# Fitting a nanobody to the strands, loops and helix of a DsrE/DsrF-like protein

A surface that mixes positive charges, negative charges and nonpolar patches poses a chemical problem: a binder has to cover the greasy parts without stripping water from polar groups and leaving them unpaired. The site studied here, on a DsrE/DsrF-like family protein from Bacillales (possibly a single domain of it), was such a surface. All structures and binding outcomes below were predicted by computer, and none was measured.

Target sequence: MHIGIMITAAPGSASLFTAERLIRAVLARQWNISLFFMDNGVQAMNRFLPLLTDGQPPSSENRLQCIVCAHNCEERGIQISSEIKAGSQADWARIVNEAERVMVFG

Starting nanobody: DVQLVESGGGVVQPGGSLRLSCVASGYTSGIFLMGWYRQAPGKEREKVAHIWDTGSANYADSAKGRFTISRDESKNTVYLQMNSLRPEDTAAYYCRADVGFFGPSYWGQGTLVTVSS

Predicted starting complex, target first:
Amino acid sequence: MHIGIMITAAPGSASLFTAERLIRAVLARQWNISLFFMDNGVQAMNRFLPLLTDGQPPSSENRLQCIVCAHNCEERGIQISSEIKAGSQADWARIVNEAERVMVFG
Amino acid sequence: DVQLVESGGGVVQPGGSLRLSCVASGYTSGIFLMGWYRQAPGKEREKVAHIWDTGSANYADSAKGRFTISRDESKNTVYLQMNSLRPEDTAAYYCRADVGFFGPSYWGQGTLVTVSS
């Protein structure tokens, strides 16, 4: 099962808190998540770094992929962690094509 | 299925350089991620570097500053430029390709790199 999640909600929002709880529950089911940050959501990407496999050898256990809109990061002077793919809305379109379900938290 | 063929391995003295190449064939969809892994005798296979289809890259700590991963325009070939090689870089180097966000993953047969004086 592959779920795509877009985050546009800023840190401190109830929407982001809900998204984080949902993501942990989905990962506990051993389902796959593509997590895409854009707009003000780019400010939240580092909150999810502890959920990523930290670049260790290939593992079937890596069920979370994080992608961030590079343009929105540049606009805000935000550095992108090397564990997160610097991408664009083209990556979101690809997620929509590949995921069985998509959700937006704004 | 994707088939991966590595080349560029060899024997080099400490401080030397090698450039590994990996050519992908047989796939019908875009490859999401390509990377280089290595396995020294008696050790587990470990990531050296990977590169997403957008060109952004991630490096293991042991590779940072010495190795550069790159991917050509067609996304069918990935390179690993290895500079300032050390004896501890001696290993079999394997190419990996992931077709989707979560696999399937494909592996090459490996190319041997030996760094010794």
């Amino acid at each position: 099962m592959h779920i795509g999640i877009m985050i546009t909600a800023a840190p401190g929002s109830a929407s982001l808190f809900t998204a984080e709880r949902l993501i942990r529950a989905v990962l506990a089911r051993q389902w796959n998540i593509s997590l895409f940050f854009m707009d003000n959501g780019v400010q939240a990407m580092n909150r999810f770094l502890p959920l990523l496999t930290d670049g260790q050898p290939p593992s079937s256990e890596n069920r979370l992929q994080c992608i961030v809109c590079a343009h929105n990061c540049e606009e805000r002077g935000i550095q992108i962690s090397s564990e997160i793919k610097a991408g664009s809305q083209a990556d979101w379109a690809r997620i929509v094509n590949e995921a069985e379900r998509v959700m937006v938290f704004g | 299925d994707v088939q991966l063929v590595e080349s560029g391995g060899g024997v080099v003295q400490p401080g030397g350089s090698l450039r590994l190449s990996c050519v992908a064939s047989g796939y019908t969809s875009g490859i999401f991620l390509m990377g280089w892994y290595r396995q020294a005798p008696g050790k587990e296979r470990e990531k050296v570097a990977h590169i997403w289809d957008t060109g952004s890259a991630n490096y293991a700590d042991s590779a940072k500053g010495r190795f550069t991963i790159s991917r050509d325009e067609s996304k069918n070939t990935v390179y690993l430029q290895m500079n300032s090689l050390r004896p501890e870089d001696t290993a079999a180097y394997y190419c990996r390709a992931d077709v989707g966000f979560f696999g399937p993953s494909y592996w090459g047969q490996g190319t041997l790199v030996t760094v010794s004086s």

Numbering runs sequentially along each chain and follows no antibody scheme. Target residues are always labelled as such, and all others belong to the binder.

In the starting model, CDR2 gathered around target K85, with W52 and T54 resting against it and D53 forming salt bridges to target K85 and R94. In CDR3, F101 lay between the target's strands and helix, while F102 lay mainly along the strands. Framework K47 reached a loop at target G55.

## CDR1 and CDR2 at the basic patch

The CDR1 mutation F32E underperformed the starting design in silico. F32 had only grazed target Q65, K85 and R94, and the glutamate variant could not be placed reliably on the target. An acid might seem a natural partner for a lysine and an arginine, but it may have competed with D53, which already paired with both.

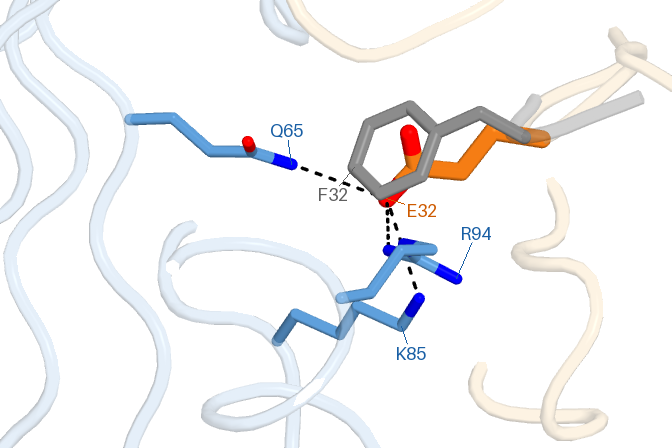
F32E beside target Q65, K85 and R94, with the old side chain in gray, the new one in orange and target residues in blue. These views use one predicted model apiece and draw its polar contacts as dashes; the text follows the consensus of the predictions, so the two can differ.

D53N, in CDR2, was predicted to be strongly deleterious. Aspartate had bridged target K85 and R94, despite the like charge of target D91 nearby. Asparagine kept roughly the same shape without the charge, and no dependable binding mode remained. The salt bridges were probably worth much more than any relief from repulsion.

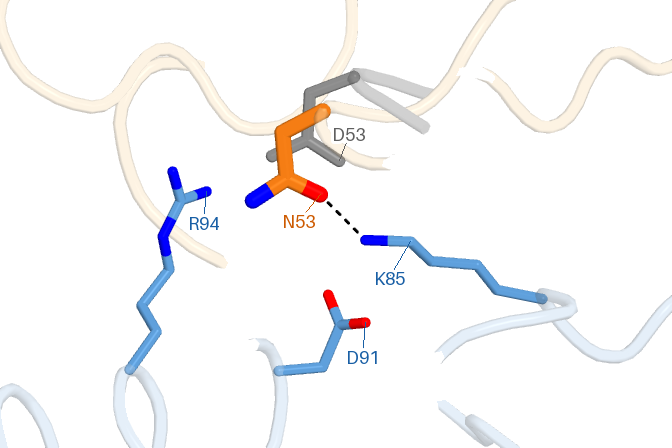
D53N with target K85, D91 and R94.

## The CDR3 aromatics and surrounding loops

A variant combining F32G, F101V and F102I underperformed the starting design in silico. F101 had leaned on target H2, I67, R94, I95 and E98, and F102 on target H2, N32, I33, R63 and Q65. With these rings and the peripheral F32 gone, the complex was poorly defined. Branched aliphatic groups may have lacked the reach of flat rings, although no single mutation could be blamed.

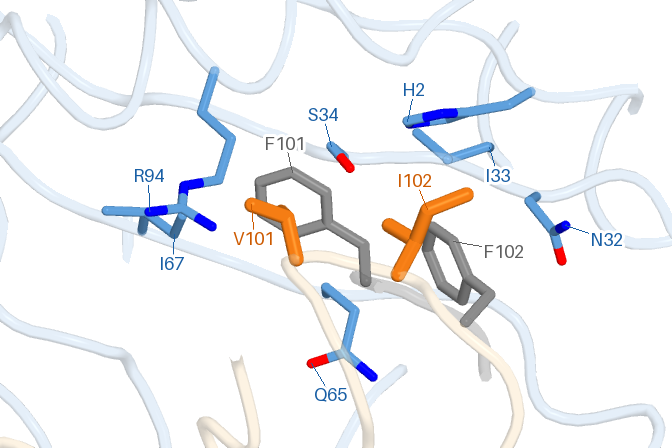
F102I and F101V among target H2, N32, I33, Q65, I67 and R94.

Together, F32D, N58H and F102S were predicted to be deleterious. They put an acid in CDR1, replaced the CDR2 asparagine that hydrogen-bonded to the side chain and backbone of target S82, and exchanged a CDR3 ring for a small hydroxyl group. The model found no convincing placement, and any of these changes could have contributed.

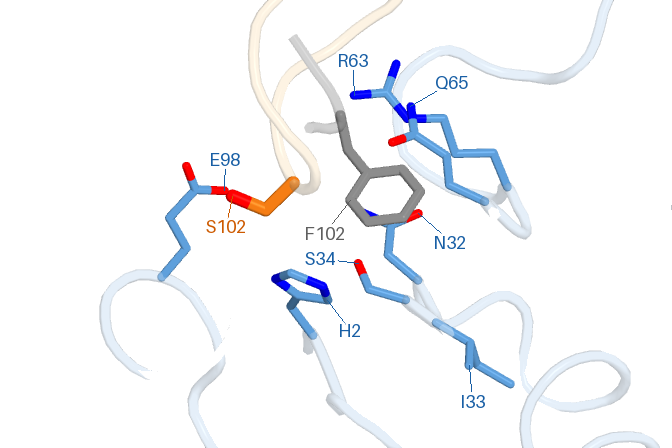
F102S with target H2, N32, I33, R63 and Q65.

S56G, in CDR2, outperformed the starting design in silico. Serine had only brushed target K85 and A86, and glycine made no lasting contact, while K47 gained packing against target P57. Glycine tolerates backbone angles that other residues resist, so the benefit may have come from letting the loop settle differently. S56G was carried forward in the best design so far.

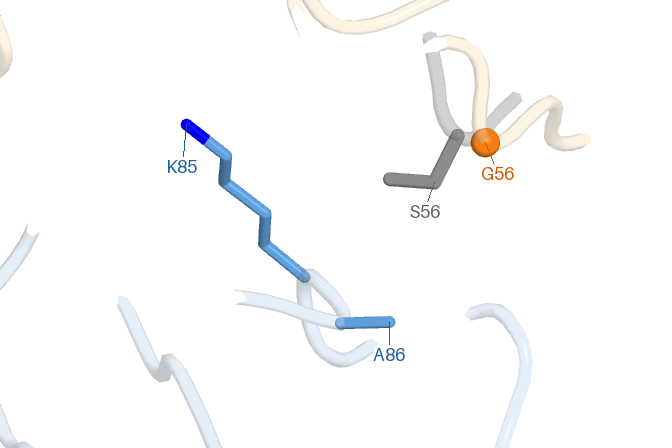
S56G near target K85 and A86.

On that background, F102M underperformed by a wide margin in silico. The phenylalanine had spread across target H2, N32, I33, R63 and Q65, whereas the methionine variant had no well-defined bound position. Methionine is similarly hydrophobic but flexible, which suggested that this surface needed a rigid, flat partner.

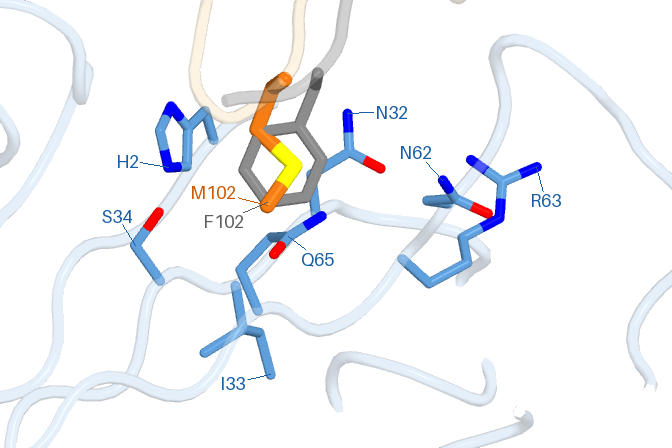
F102M beside target H2, N32, I33, R63 and Q65.

The CDR3 mutation G100A was predicted to be deleterious. Both glycine and alanine only skimmed target E98, but K47 lost its packing on target P57. The local contacts did not explain the result, though a small shift in the nanobody's orientation was possible.

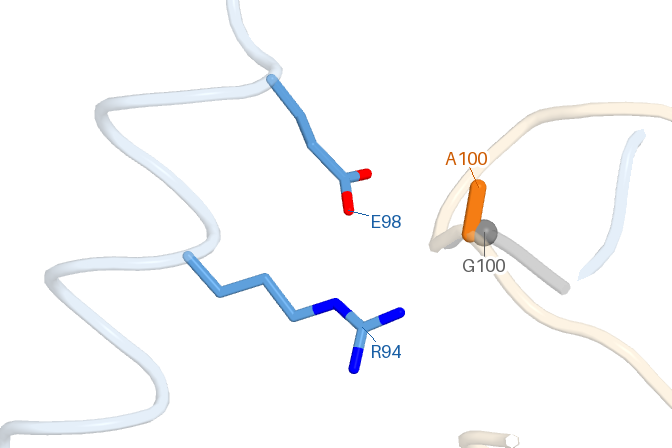
G100A near target R94 and E98.

With D53T, the nanobody greatly underperformed the best design so far in silico. Threonine could not reproduce the salt bridges to target K85 and R94, and the docking became uncertain. As with asparagine, a neutral polar group seemed a poor substitute for the negative charge.

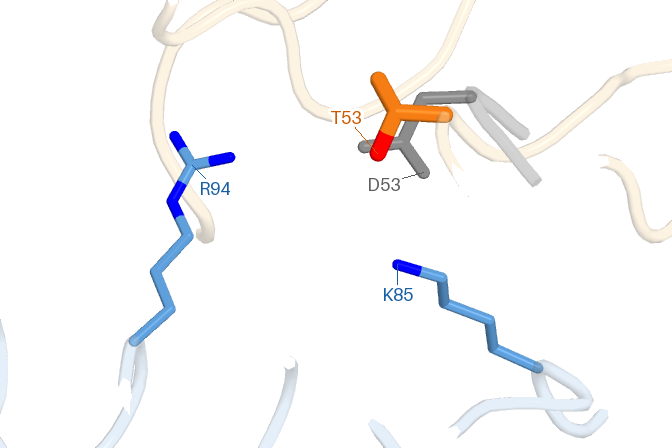
D53T with target K85 and R94.

The combination of H50I, F101N and G103M was predicted to be strongly deleterious. H50, in CDR2, had rested on target P57 and hydrogen-bonded to the backbone of target P58. F101 had covered target I67 and I95 and their neighbours, while G103 had scarcely reached target S60. No reliable complex emerged. Placing an amide against nonpolar side chains was a plausible cost, but it could not be separated from the loss of the histidine or the added bulk at 103.

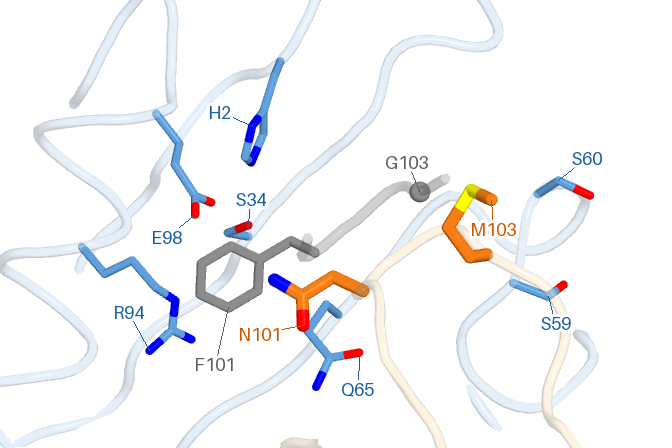
F101N and G103M with target H2, S60, Q65, R94 and E98.

## Across the target's strands and helix

A variant carrying F32N, N58Y and F102W greatly outperformed the best design so far in silico, and all three mutations were kept. Binder F32 had by this stage lain against target K85. Its replacement, N32, hydrogen-bonded to target K85 and R94 and also packed against the arginine. Y58 traded the old hydrogen bonds to target S82 for broader contact with target D54, G55, S82 and E83.

W102 retained the phenylalanine's partners and extended to target P58 and L64. It also hydrogen-bonded to the backbone of target I33, to target S34 and, through its own backbone, to target E98. An indole offers a larger face than a phenyl ring plus an NH donor, which plausibly suited this partly polar surface.

Elsewhere, F101 shifted from target H2 toward target Q65 and K85, K47 exchanged target P57 for a hydrogen bond to the backbone of target D54, and G30 lost a backbone hydrogen bond to target R94. This variant alone could not apportion the gain among its mutations.

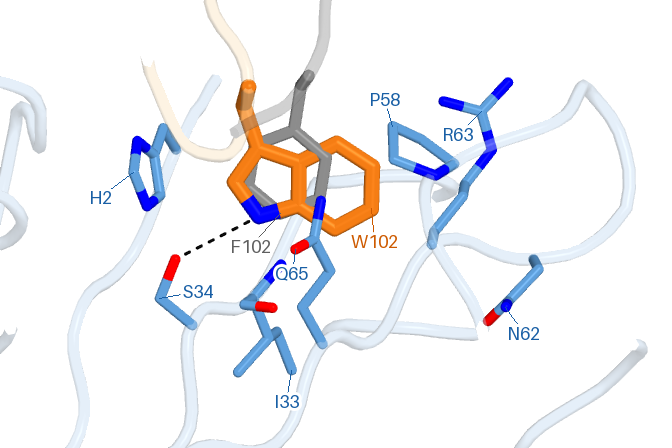
F102W among target H2, I33, S34, P58, R63 and Q65.

D98Y, in CDR3, was predicted to be highly deleterious. The aspartate had made only glancing contact with target P57, yet the tyrosine variant lacked a credible bound arrangement. Lost contacts could not account for this. The large ring may have crowded the interface or disturbed the shape of CDR3.

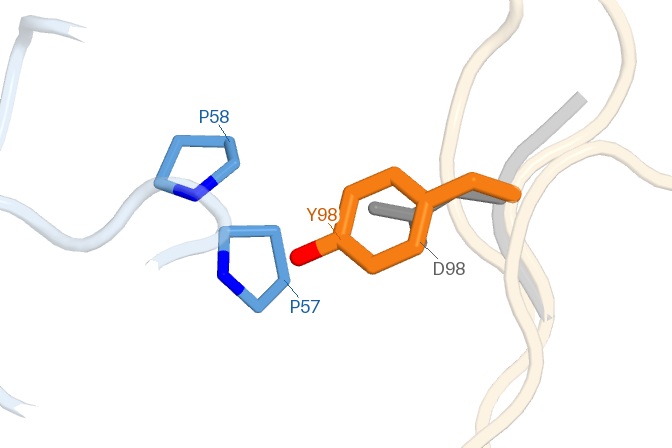
D98Y, laid onto the earlier design's pose, near target P57 and P58.

Introduced together, N32R, W52Y and W102E underperformed severely in silico. Arginine brought a positive charge to where binder N32 had bonded with target K85 and R94, tyrosine shrank the ring lying on target K85, and glutamate removed the indole from the strands. The model could not settle on a complex. Each change had a plausible chemical cost, and their shares remained unknown.

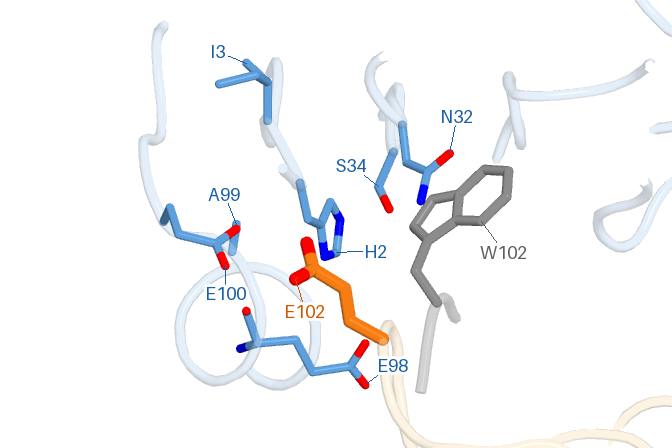
W102E, laid onto the earlier design's pose, with target H2, N32, S34 and E98.

G100D was predicted to be neutral and was not retained. Glycine had lightly touched target R94 and E98, whereas aspartate packed against target E98, bringing like charges together. K47 and R96 gained contact with target P57, and the K47 hydrogen bond moved from the backbone of target D54 to that of target G55. These gains may have offset the repulsion. Since aspartate was tolerated, size alone seemed unlikely to explain the earlier alanine result, although the backgrounds differed.

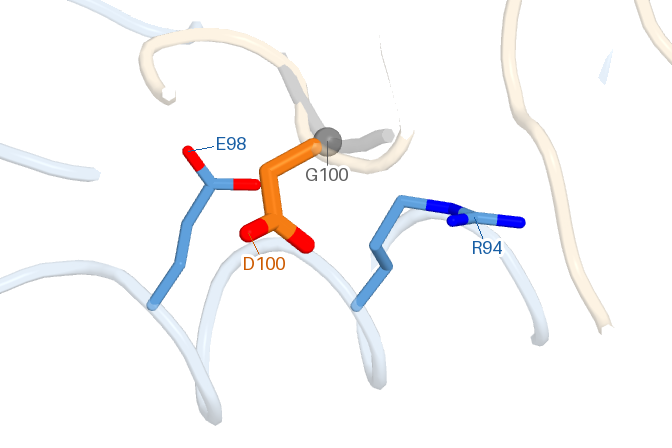
G100D beside target R94 and E98.

The reversion W102F underperformed in silico. Phenylalanine kept much of the packing and the backbone hydrogen bond to target E98, but lost contact with target P58 and L64 and the hydrogen bonds to target I33 and S34. K47 and Y58 also let go of target D54. This variant isolated a contribution from tryptophan, probably reflecting both its area and its hydrogen bonding.

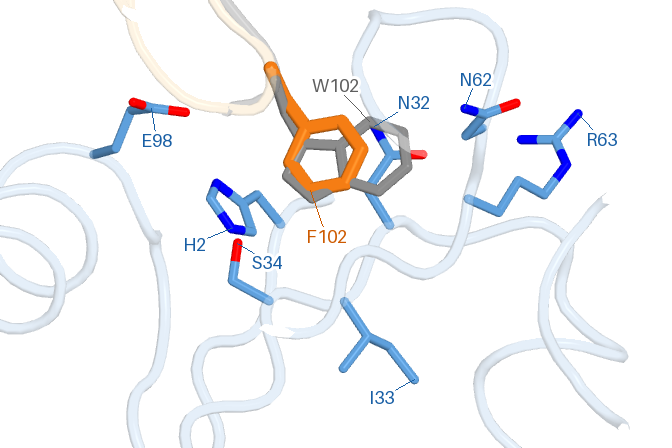
W102F with target H2, N32, I33, S34, R63 and E98.

## CDR1 and its aromatic neighbours

Lengthening the CDR1 amide with N32Q was predicted to be strongly deleterious. Glutamine still hydrogen-bonded to target K85 and R94, but no longer packed on the arginine. F101 lost contact with target K85, and D53 was no longer close to target D91. These modest changes did not readily explain so large an effect. Perhaps the extra methylene preserved the bonds only by displacing neighbouring side chains.

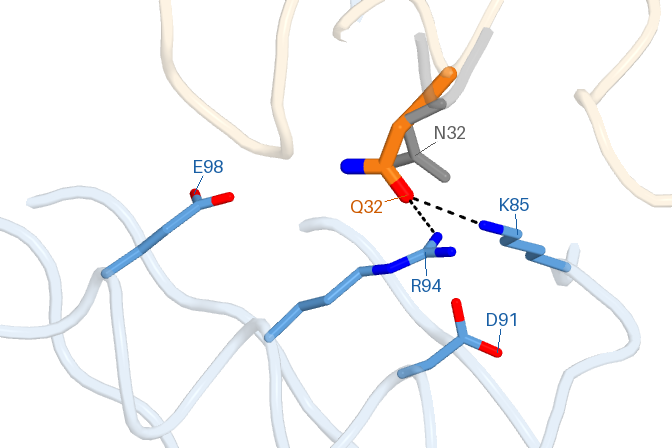
N32Q with target K85, D91, R94 and E98.

At the adjacent position, L33T outperformed the best design so far in silico and was kept. Leucine had lain against target P57, while threonine had no persistent target contact. W52, however, now spread beyond target K85 onto target S82, E83 and I84, suggesting that the smaller residue let CDR2 sit closer. Binder N32 lost its packing on target R94 here too, so that loss alone was unlikely to explain the glutamine result.

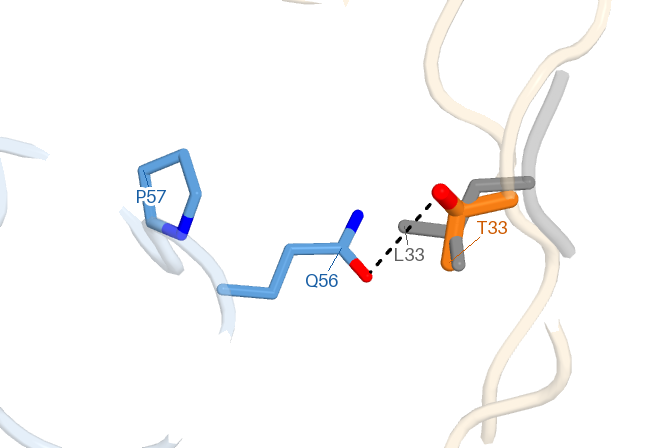
L33T near target Q56 and P57.

A variant with S29Y, W52Y and F101V underperformed heavily in silico. S29, in CDR1, had been at the fringe of target R94, and W52 had covered target S82 through K85. F101 had contacted target Q65, I67, K85, D91, R94 and I95, with its backbone hydrogen-bonded to target Q65 and E98. The variant yielded no trustworthy complex. Shrinking well-packed aromatics was a likely cost, but the added bulk at 29 could also have mattered.

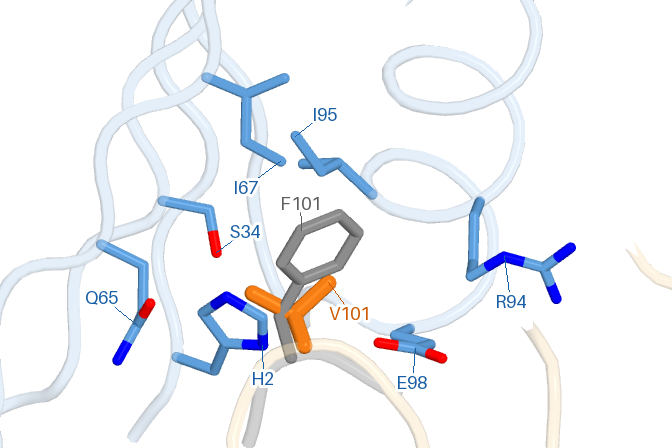
F101V among target Q65, I67, R94, I95 and E98.

## The whole interface

The best design overall carried F32N, L33T, S56G, N58Y and F102W. It greatly outperformed the starting nanobody in silico, and its interface was modelled with confidence.

Final sequence: DVQLVESGGGVVQPGGSLRLSCVASGYTSGINTMGWYRQAPGKEREKVAHIWDTGGAYYADSAKGRFTISRDESKNTVYLQMNSLRPEDTAAYYCRADVGFWGPSYWGQGTLVTVSS

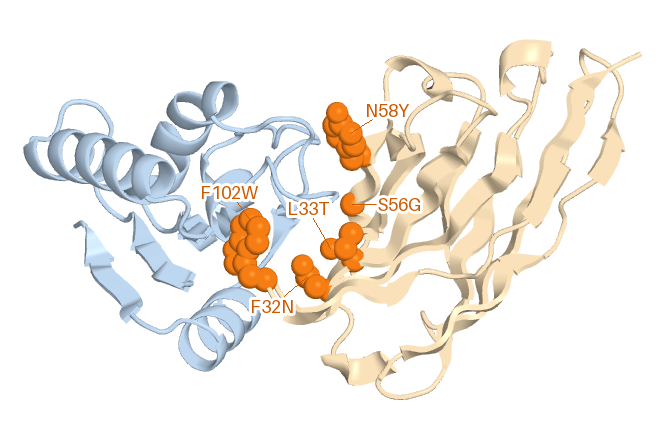
The final complex, with the target in pale blue, the binder in pale orange and side chains that differ from the start as orange spheres.

At target K85 and R94, the predictions favored a negative charge at binder position 53 and a short, neutral amide at 32. Along the target's strands they favored an aromatic ring at 102, with tryptophan ahead of phenylalanine. W52, Y58 and F101 supplied much of the remaining packing, although the case for rings there rested on contacts and combined mutations. Small residues were preferred at 33 and 56, even without steady contacts of their own.

The changes to avoid, according to these predictions, were neutralizing D53, placing glutamate or glutamine at 32, replacing the ring at 102 with a flexible chain, and introducing tyrosine at 98 or alanine at 100. Overall, the models favored broad aromatic faces on the target's strands and helix, with short polar side chains meeting its lysine and arginine.